Interviewer: An asparagine sits between methionines on one helix of our target, the peptidoglycan-associated lipoprotein of Alphaproteobacteria. The target sequence is: MYIFKTISAFIFSIFFLYSCTQQGAMEDVTTGLYEKGEMSYLDKQMTIPAKVYFDYDQYLITDMAQNTLDMQITWLEANPSKYILIEGHCDERGTREYNLALGERRANAVIEYLSSMGIAEGRLNTVSYGKERPDMEGSYSDAWQKNRRSVTTVDVDR

The starting 63-residue minibinder is: MTKEETVKEFLKFAKQFLNDENFEEFKKMIEEYAKLTDSDDSEELIQTMLLQLITFMARKARE

Here is the predicted structure of the unmutated complex.
């Protein structure tokens, strides 16, 4: 498909969604966009990013992370029966014990952001994998950046 | 189109909806997002970037 045709469809979609937000119909359109599946599987369907990223040795929620979490919040509000597991992850640098703690701090920072925006804490749980579950193997900055992350997953056991 | 070309064309489109300050903030965010995402499909990437734009605009409207 030509990029021009894709952009034309997006212009119409943006105008429609903007109007719906002003009239409350954004909730209906957003619900339709977000109801296709579990958030951890949405990466393949590309409706809502499940991952947020962190700077080295930090657990601060960045501006990019806030934008992504706001998308997830919209989904969580449309799917009130879903329970969420937040996975914390680190790059390889440092000890396993240090990174286990850092991963937990990252997952907790995400939960604190989500709950501050109105998501009930009873819906949210954490796990830290430290550096044990890399998204990209390798000892270089691109791999490390992709590994410094939290992953929002739907807790299918609840 | 390449991912880099797709992002560039999307940012030309997004500029229409943002003032200069907000556009520069959004551009920085989107370039970082595209670097971190593993999407190879231009349509999927554009759809996600569009959702990012809508979310960004809604957040800026609340400020």
């Amino acid at each position: 498909m030509y990029i021009f045709k894709t952009i034309s469809a997006f212009i119409f979609s943006i105008f429609f969604l903007y109007s719906c937000t002003q009239q409350g119909a954004m909730e209906d359109v957003t619900t339709g966009l977000y109801e296709k599946g579990e958030m951890s599987y949405l990466d393949k369907q590309m409706t809502i990013p499940a991952k947020v990223y962190f700077d080295y040795d930090q657990y601060l929620i960045t501006d990019m992370a806030q934008n992504t979490l706001d998308m997830q919040i919209t989904w969580l509000e449309a799917n009130p029966s879903k329970y969420i597991l937040i996975e914390g992850h680190c790059d390889e640098r440092g000890t396993r014990e240090y990174n286990l703690a850092l991963g937990e701090r990252r997952a907790n920072a995400v939960i604190e952001y989500l709950s501050s925006m109105g998501i009930a804490e009873g819906r949210l749980n954490t796990v830290s994998y430290g550096k044990e579950r890399p998204d990209m193997e390798g000892s270089y900055s691109d791999a490390w950046q992709k590994n410094r992350r939290s992953v929002t997953t739907v807790d299918v056991d609840r | 189109m390449t991912k880099e070309e797709t992002v560039k064309e999307f940012l030309k489109f997004a500029k229409q909806f943002l003032n200069d300050e907000n556009f520069e903030e959004f551009k920085k965010m989107i370039e970082e997002y595209a670097k971190l995402t593993d999407s190879d499909d231009s349509e999927e990437l554009i759809q996600t970037m569009l959702l990012q734009l809508i979310t960004f605009m809604a957040r800026k409207a609340r400020e």

How does it meet that asparagine?

Designer: The binder's second and third helices meet at target Asn67, hydrogen-bonding to it and covering the target's Met64 and Met71. Every structure and binding effect here is computed, not measured. Each mutant edits the best binder so far, the parent.

Interviewer: Binder Gln52, in helix 3, hydrogen-bonds to target Asn67 and rests against target Met71. Does Gln52Ser make the association less stable?

Designer: No, it is predicted to become more stable, and this mutant becomes the parent. Serine keeps those contacts, although some lapse elsewhere, including binder Lys35's salt bridge to target Asp142. A shorter side chain may make the same bonds while giving up less freedom.

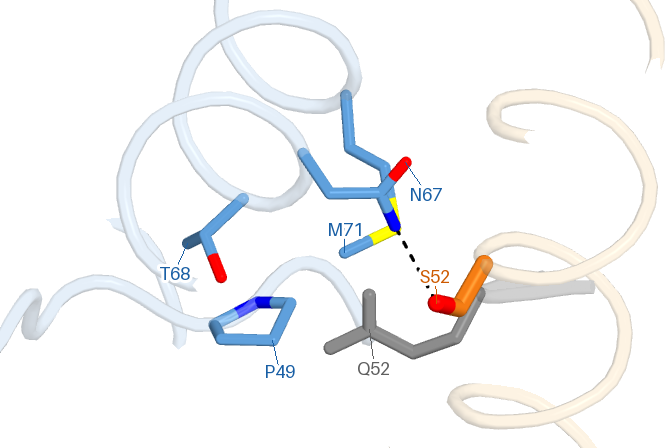
Gln52Ser beside target Pro49, Asn67, Thr68 and Met71, with the old side chain gray, the new one orange and target residues blue. The close-ups each come from a single predicted structure, whose polar contacts are dashed; the discussion ignores those that don't recur across predictions.

Interviewer: In binder helix 2, Tyr33 grazes target Pro49 and Met64, while Lys35 hydrogen-bonds to target Gln145. Does Tyr33Asp+Lys35Leu weaken binding?

Designer: Yes, predicted binding falls sharply. No reliable placement emerges, so there are no new contacts to read. Putting a charge beside nonpolar residues may hurt, as may removing the lysine's hydrogen bond.

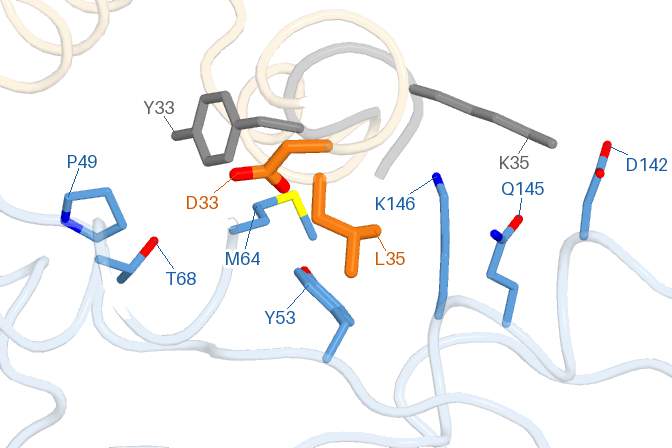
Tyr33Asp+Lys35Leu overlaid on the parent's pose, with target Pro49, Met64, Asp142 and Gln145.

Interviewer: Binder Met29, in helix 2, lies against target Met64 and Asn67. Is Met29His affinity-enhancing, affinity-reducing or affinity-neutral?

Designer: Strongly affinity-reducing in the prediction, which leaves the binder's position uncertain. Histidine's rigid, polar ring probably cannot mould to that surface as flexible methionine does.

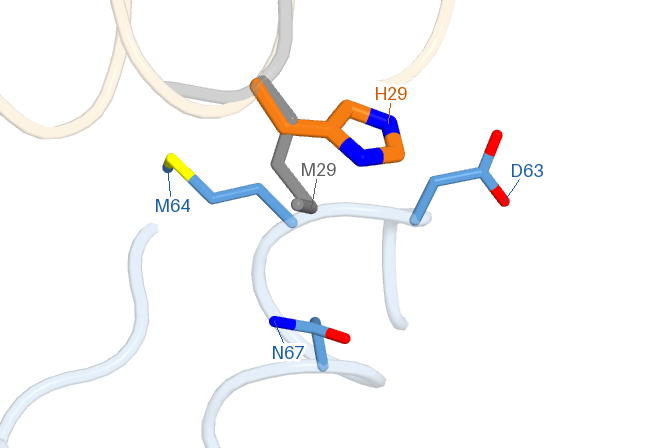
Met29His overlaid on the parent's pose, with target Asp63, Met64 and Asn67.

Interviewer: Binder Tyr33 only brushes target Pro49 and Met64, and Thr48, in binder helix 3, leans on that proline. Tyr33Trp+Thr48Val: good idea or bad idea for binding?

Designer: Good idea: predicted affinity rises, and both edits carry forward. The binder shifts, setting Trp33 against target Met64. Binder Val48 meets target Tyr41 and Thr47, with a backbone hydrogen bond to the latter. Added nonpolar surface plausibly helps, but neither edit can take the credit alone.

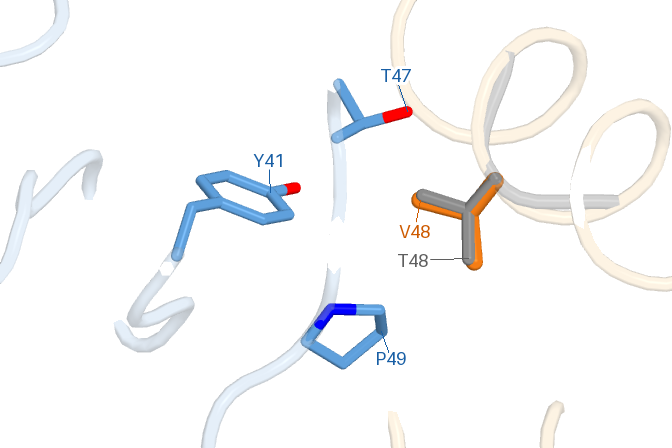
Thr48Val with target Tyr41, Thr47 and Pro49, the old binder overlaid on the new pose.

Interviewer: Binder Asp41, in a loop, forms a salt bridge with target Lys36, while Ile54, in binder helix 3, has no lasting contact. Is Asp41Glu+Ile54Phe worse at binding than the parent?

Designer: No, it is predicted to be about equivalent, so the parent stays. Neither new residue holds on to the target. The pose shifts and binder Ser52 regains target Met71, so contacts elsewhere may offset the lost bridge.

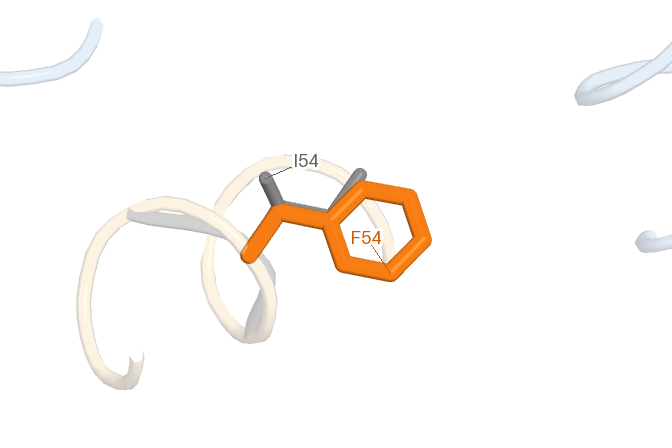
Ile54Phe, the old binder overlaid on the new pose, with no target residue near enough to draw.

Interviewer: Binder Lys35 now just reaches target Lys146, and Leu51, in binder helix 3, nestles among target Met46, Ile48 and Met71. Does Lys35Trp+Leu51Trp make the association less stable?

Designer: Yes, the modelled association is less stable. Binder Trp35 meets target Asp142 and Gln145, and binder Trp51 adds target Phe10, Ile14 and Thr74. But the binder moves, losing its Asp41 salt bridge and its Gln47 backbone hydrogen bond to target Thr47. The extra bulk may disrupt more than it adds.

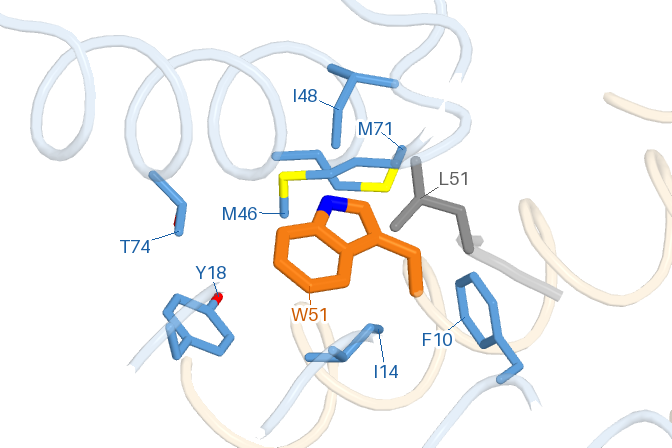
Leu51Trp among target Phe10, Ile14, Met46, Ile48, Met71 and Thr74.

Interviewer: Binder loop residue Asp38 touches the like-charged target Glu38 and forms a salt bridge with target Lys146, which binder Lys35 skims. Does Lys35Leu+Asp38Trp weaken binding?

Designer: Yes, it is predicted to. Binder Leu35 remains marginal, while binder Trp38 lies against target Glu38, Met136 and Lys146. The salt bridge goes, as do backbone hydrogen bonds to target Thr47, perhaps outweighing any relief from repulsion.

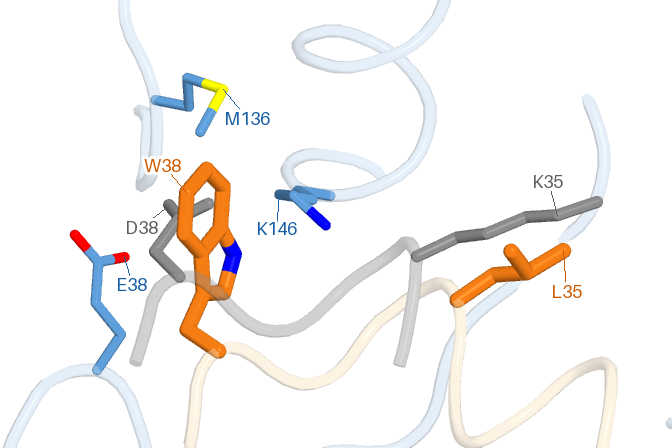
Lys35Leu+Asp38Trp with target Glu38, Met136 and Lys146.

Interviewer: Binder Leu36, in helix 2, fits against target Tyr53, Met64 and Gln145. Binder Gln47, in helix 3, touches target Thr47 and makes that backbone bond. How would you categorise Leu36Ala+Gln47Met?

Designer: As heavily reducing predicted affinity. The binder finds no convincing position. Alanine probably leaves a gap where leucine sits, though the methionine could share the blame.

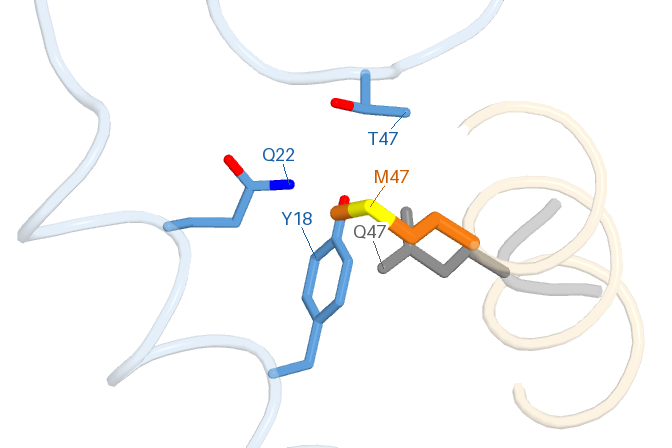
Gln47Met with target Tyr18, Gln22 and Thr47.

Interviewer: Leu36Met+Asp38Gln changes that leucine by target Tyr53 and the aspartate paired with target Lys146. Good idea or bad?

Designer: Bad idea; predicted binding drops. Binder Met36 touches target Tyr53, Gln145 and Lys146 but misses Met64. Binder Gln38 keeps the aspartate's neighbours but, being neutral, cannot form the salt bridge. Either loss could matter.

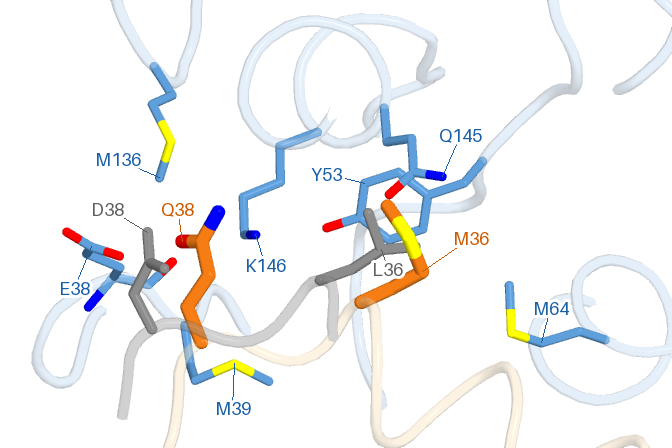
Leu36Met+Asp38Gln with target Glu38, Tyr53, Met64, Gln145 and Lys146.

Interviewer: Binder Met29 and Leu36 both press against target Met64. Is Met29Trp+Leu36Phe worse at binding than the parent?

Designer: Yes, it is predicted to be far worse. Both rings keep the old partners, and binder Trp29 adds target Met71. However, backbone hydrogen bonds from binder Gln47 to target Thr47 and binder Ser52 to target Asn67 disappear. The larger rings may prevent close seating.

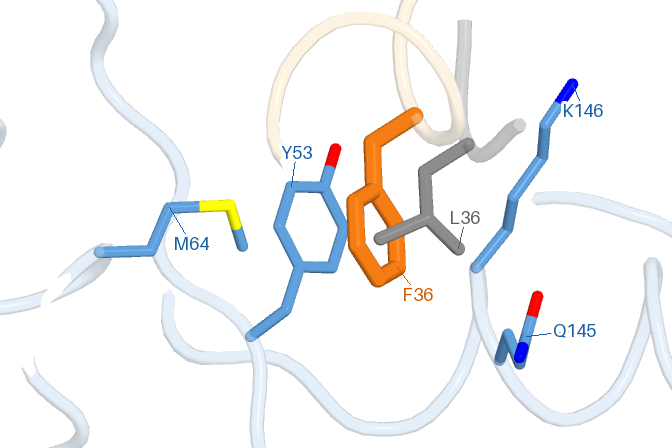
Leu36Phe with target Tyr53, Met64, Gln145 and Lys146.

Interviewer: Binder Phe56, in helix 3, hardly reaches target Asn67, whereas binder Leu36 sits against target Tyr53, Met64 and Gln145. Does Leu36Arg+Phe56Tyr destabilise the association?

Designer: Yes, computed stability falls greatly. The pose shifts, with binder Tyr56 still peripheral. Binder Arg36 loses target Met64 and approaches target Arg148, so poorer packing and repulsion between positive charges are plausible causes.

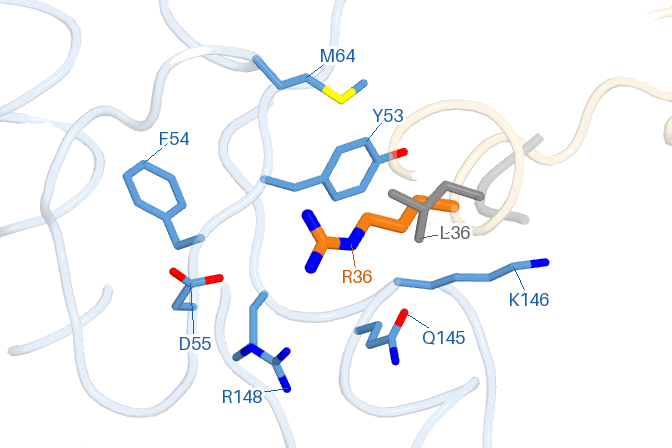
Leu36Arg with target Tyr53, Met64, Gln145 and Arg148.

Interviewer: Binder Arg59, in helix 3, hydrogen-bonds to target Asn67 and pairs with target Asp70. Binder Leu51 contacts target Met46, Ile48 and Met71. Does Leu51Ile+Arg59Phe weaken binding?

Designer: Yes, severely, according to the prediction, and no dependable bound arrangement remains. Phenylalanine cannot supply arginine's polar interactions, and isoleucine branches closer to the backbone than leucine, which may spoil the fit. Their effects cannot be separated here.

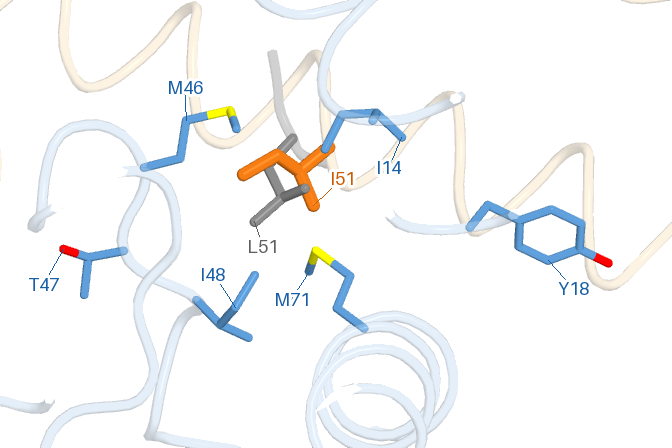
Leu51Ile with target Tyr18, Met46, Ile48 and Met71.

Interviewer: Binder Ile54 has no persistent partner. Is Ile54Leu affinity-enhancing, affinity-reducing or affinity-neutral?

Designer: Affinity-neutral, as modelled, and the parent stays. Leucine finds no steady partner either. Like phenylalanine earlier, it is probably tolerated because this position contributes little to the interface.

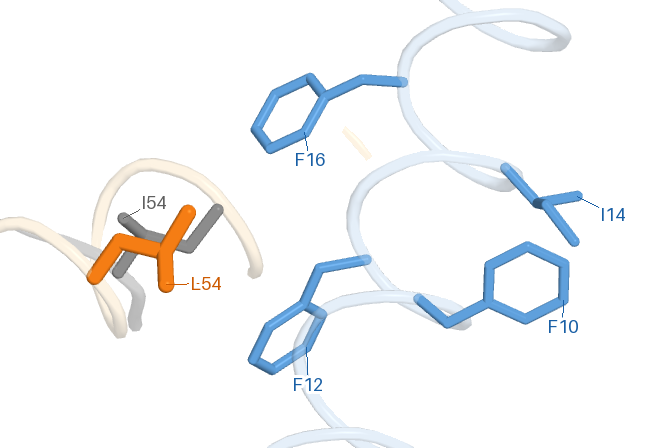
Ile54Leu with target Phe10, Phe12, Ile14 and Phe16.

Interviewer: Binder Asp41 pairs with target Lys36, and binder Gln47 has its backbone bond to target Thr47. Is Asp41Asn+Gln47Asp a good idea for binding?

Designer: A bad one; expected binding drops. In a shifted pose, binder Asn41 has no stable contact, and binder Asp47 touches target Thr47 without the hydrogen bond. The earlier Asp41Glu mutant loses the same salt bridge at no net cost, which casts suspicion on Gln47Asp without proving it.

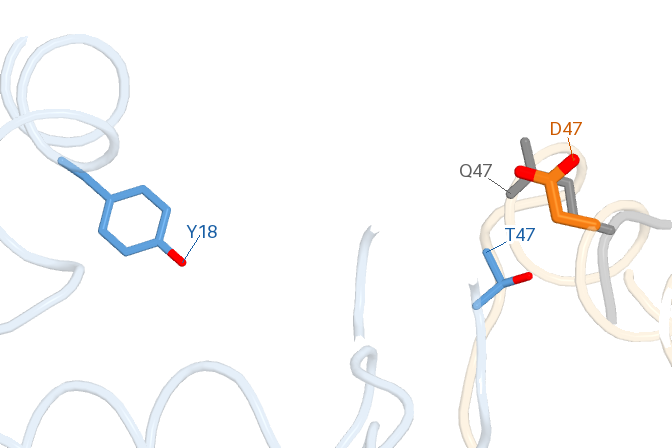
Gln47Asp with target Tyr18 and Thr47.

Interviewer: Binder Val48 lies against target Tyr41 and Thr47, and binder Leu51 against target Met46, Ile48 and Met71. Does Val48Leu+Leu51Gln bind worse than the parent?

Designer: Yes, far worse in the prediction. Binder Leu48 adds target Pro49, but the pose shifts and the backbone bonds to target Thr47 vanish. Binder Gln51 retains only target Met71, suggesting that a polar amide suits this greasy patch poorly.

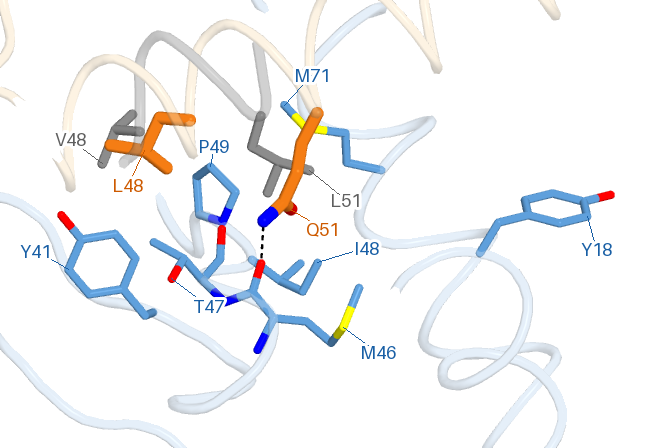
Val48Leu+Leu51Gln with target Tyr41, Met46, Thr47, Ile48, Pro49 and Met71.

Interviewer: Binder Met29 covers target Met64 and Asn67, while Leu50, in binder helix 3, touches target Ile14. Does Met29Phe+Leu50Trp make the association less stable?

Designer: Yes, much less stable, as computed. Binder Phe29 trades its partners for target Asp63, binder Trp50 finds no regular contact, and binder Ser52 loses its backbone bond to target Asn67. A ring again seems a poor substitute for the methionine, though Leu50Trp may contribute.

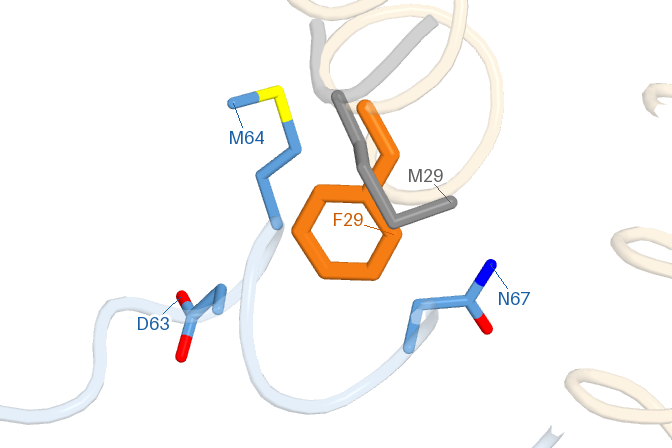
Met29Phe with target Asp63, Met64 and Asn67.

Interviewer: Binder Glu25, in helix 2, sits near the similarly negative target Asp63, and binder loop residue Thr37 rests on target Met39. Does Glu25Ser+Thr37Ile weaken binding?

Designer: No, it strengthens predicted binding, and this mutant becomes the parent. Binder Ser25 makes no sustained contact, and binder Ile37 keeps target Met39. The pose shifts: binder Thr55 regains target Asn67, while binder Ser52 keeps only its backbone bond there. Less repulsion, a more hydrophobic partner for the methionine, or both could explain the gain.

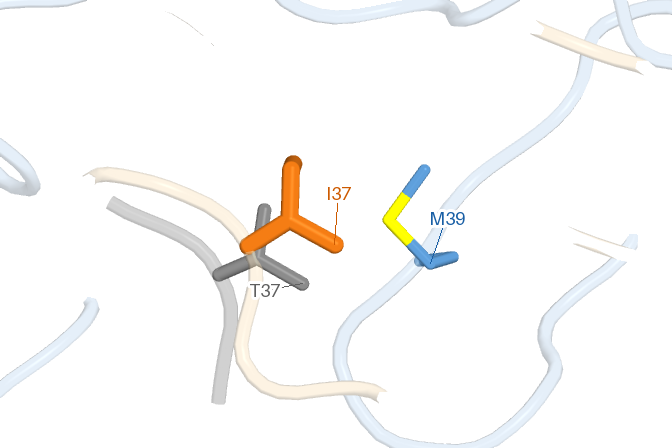
Thr37Ile with target Met39.

Interviewer: Which design comes out best overall?

Designer: That one, combining Glu25Ser+Tyr33Trp+Thr37Ile+Thr48Val+Gln52Ser. It is predicted to bind far better than the start, with a confidently modelled interface. Its sequence is: MTKEETVKEFLKFAKQFLNDENFESFKKMIEEWAKLIDSDDSEELIQVMLLSLITFMARKARE

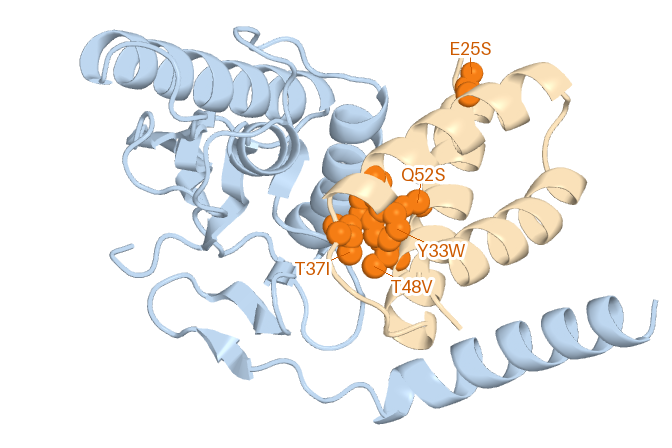
The whole final complex, with the target pale blue, the binder pale orange and side chains that differ from the start as orange spheres.

Interviewer: So what does this target want from a binder?

Designer: The predictions favor hydrophobic side chains of well-matched size. The binder's flexible Met29, broad Trp33 and compact Leu36 gather around target Met64, with the leucine also against target Tyr53. Binder Leu51 covers target Met46, Ile48 and Met71, while the binder's branched Ile37 and Val48 meet target Met39 and Thr47, respectively.

Around that packing, they favor a small polar residue at binder position 52 facing target Asn67, binder Arg59 paired with target Asp70, and binder Asp38 paired with target Lys146. They also favor preserving the backbone bonds of binder Gln47 and Val48 with target Thr47. Binder position 54 tolerates the hydrophobic alternatives tried.

They disfavor rings at binder position 29, replacing the binder's Leu36 or Leu51, and possibly negative charge at its positions 25, 33 and 47. Most of that rests on paired edits, so individual preferences remain inferences. Added bulk is disfavored wherever its new contacts come at the cost of the backbone hydrogen bonds.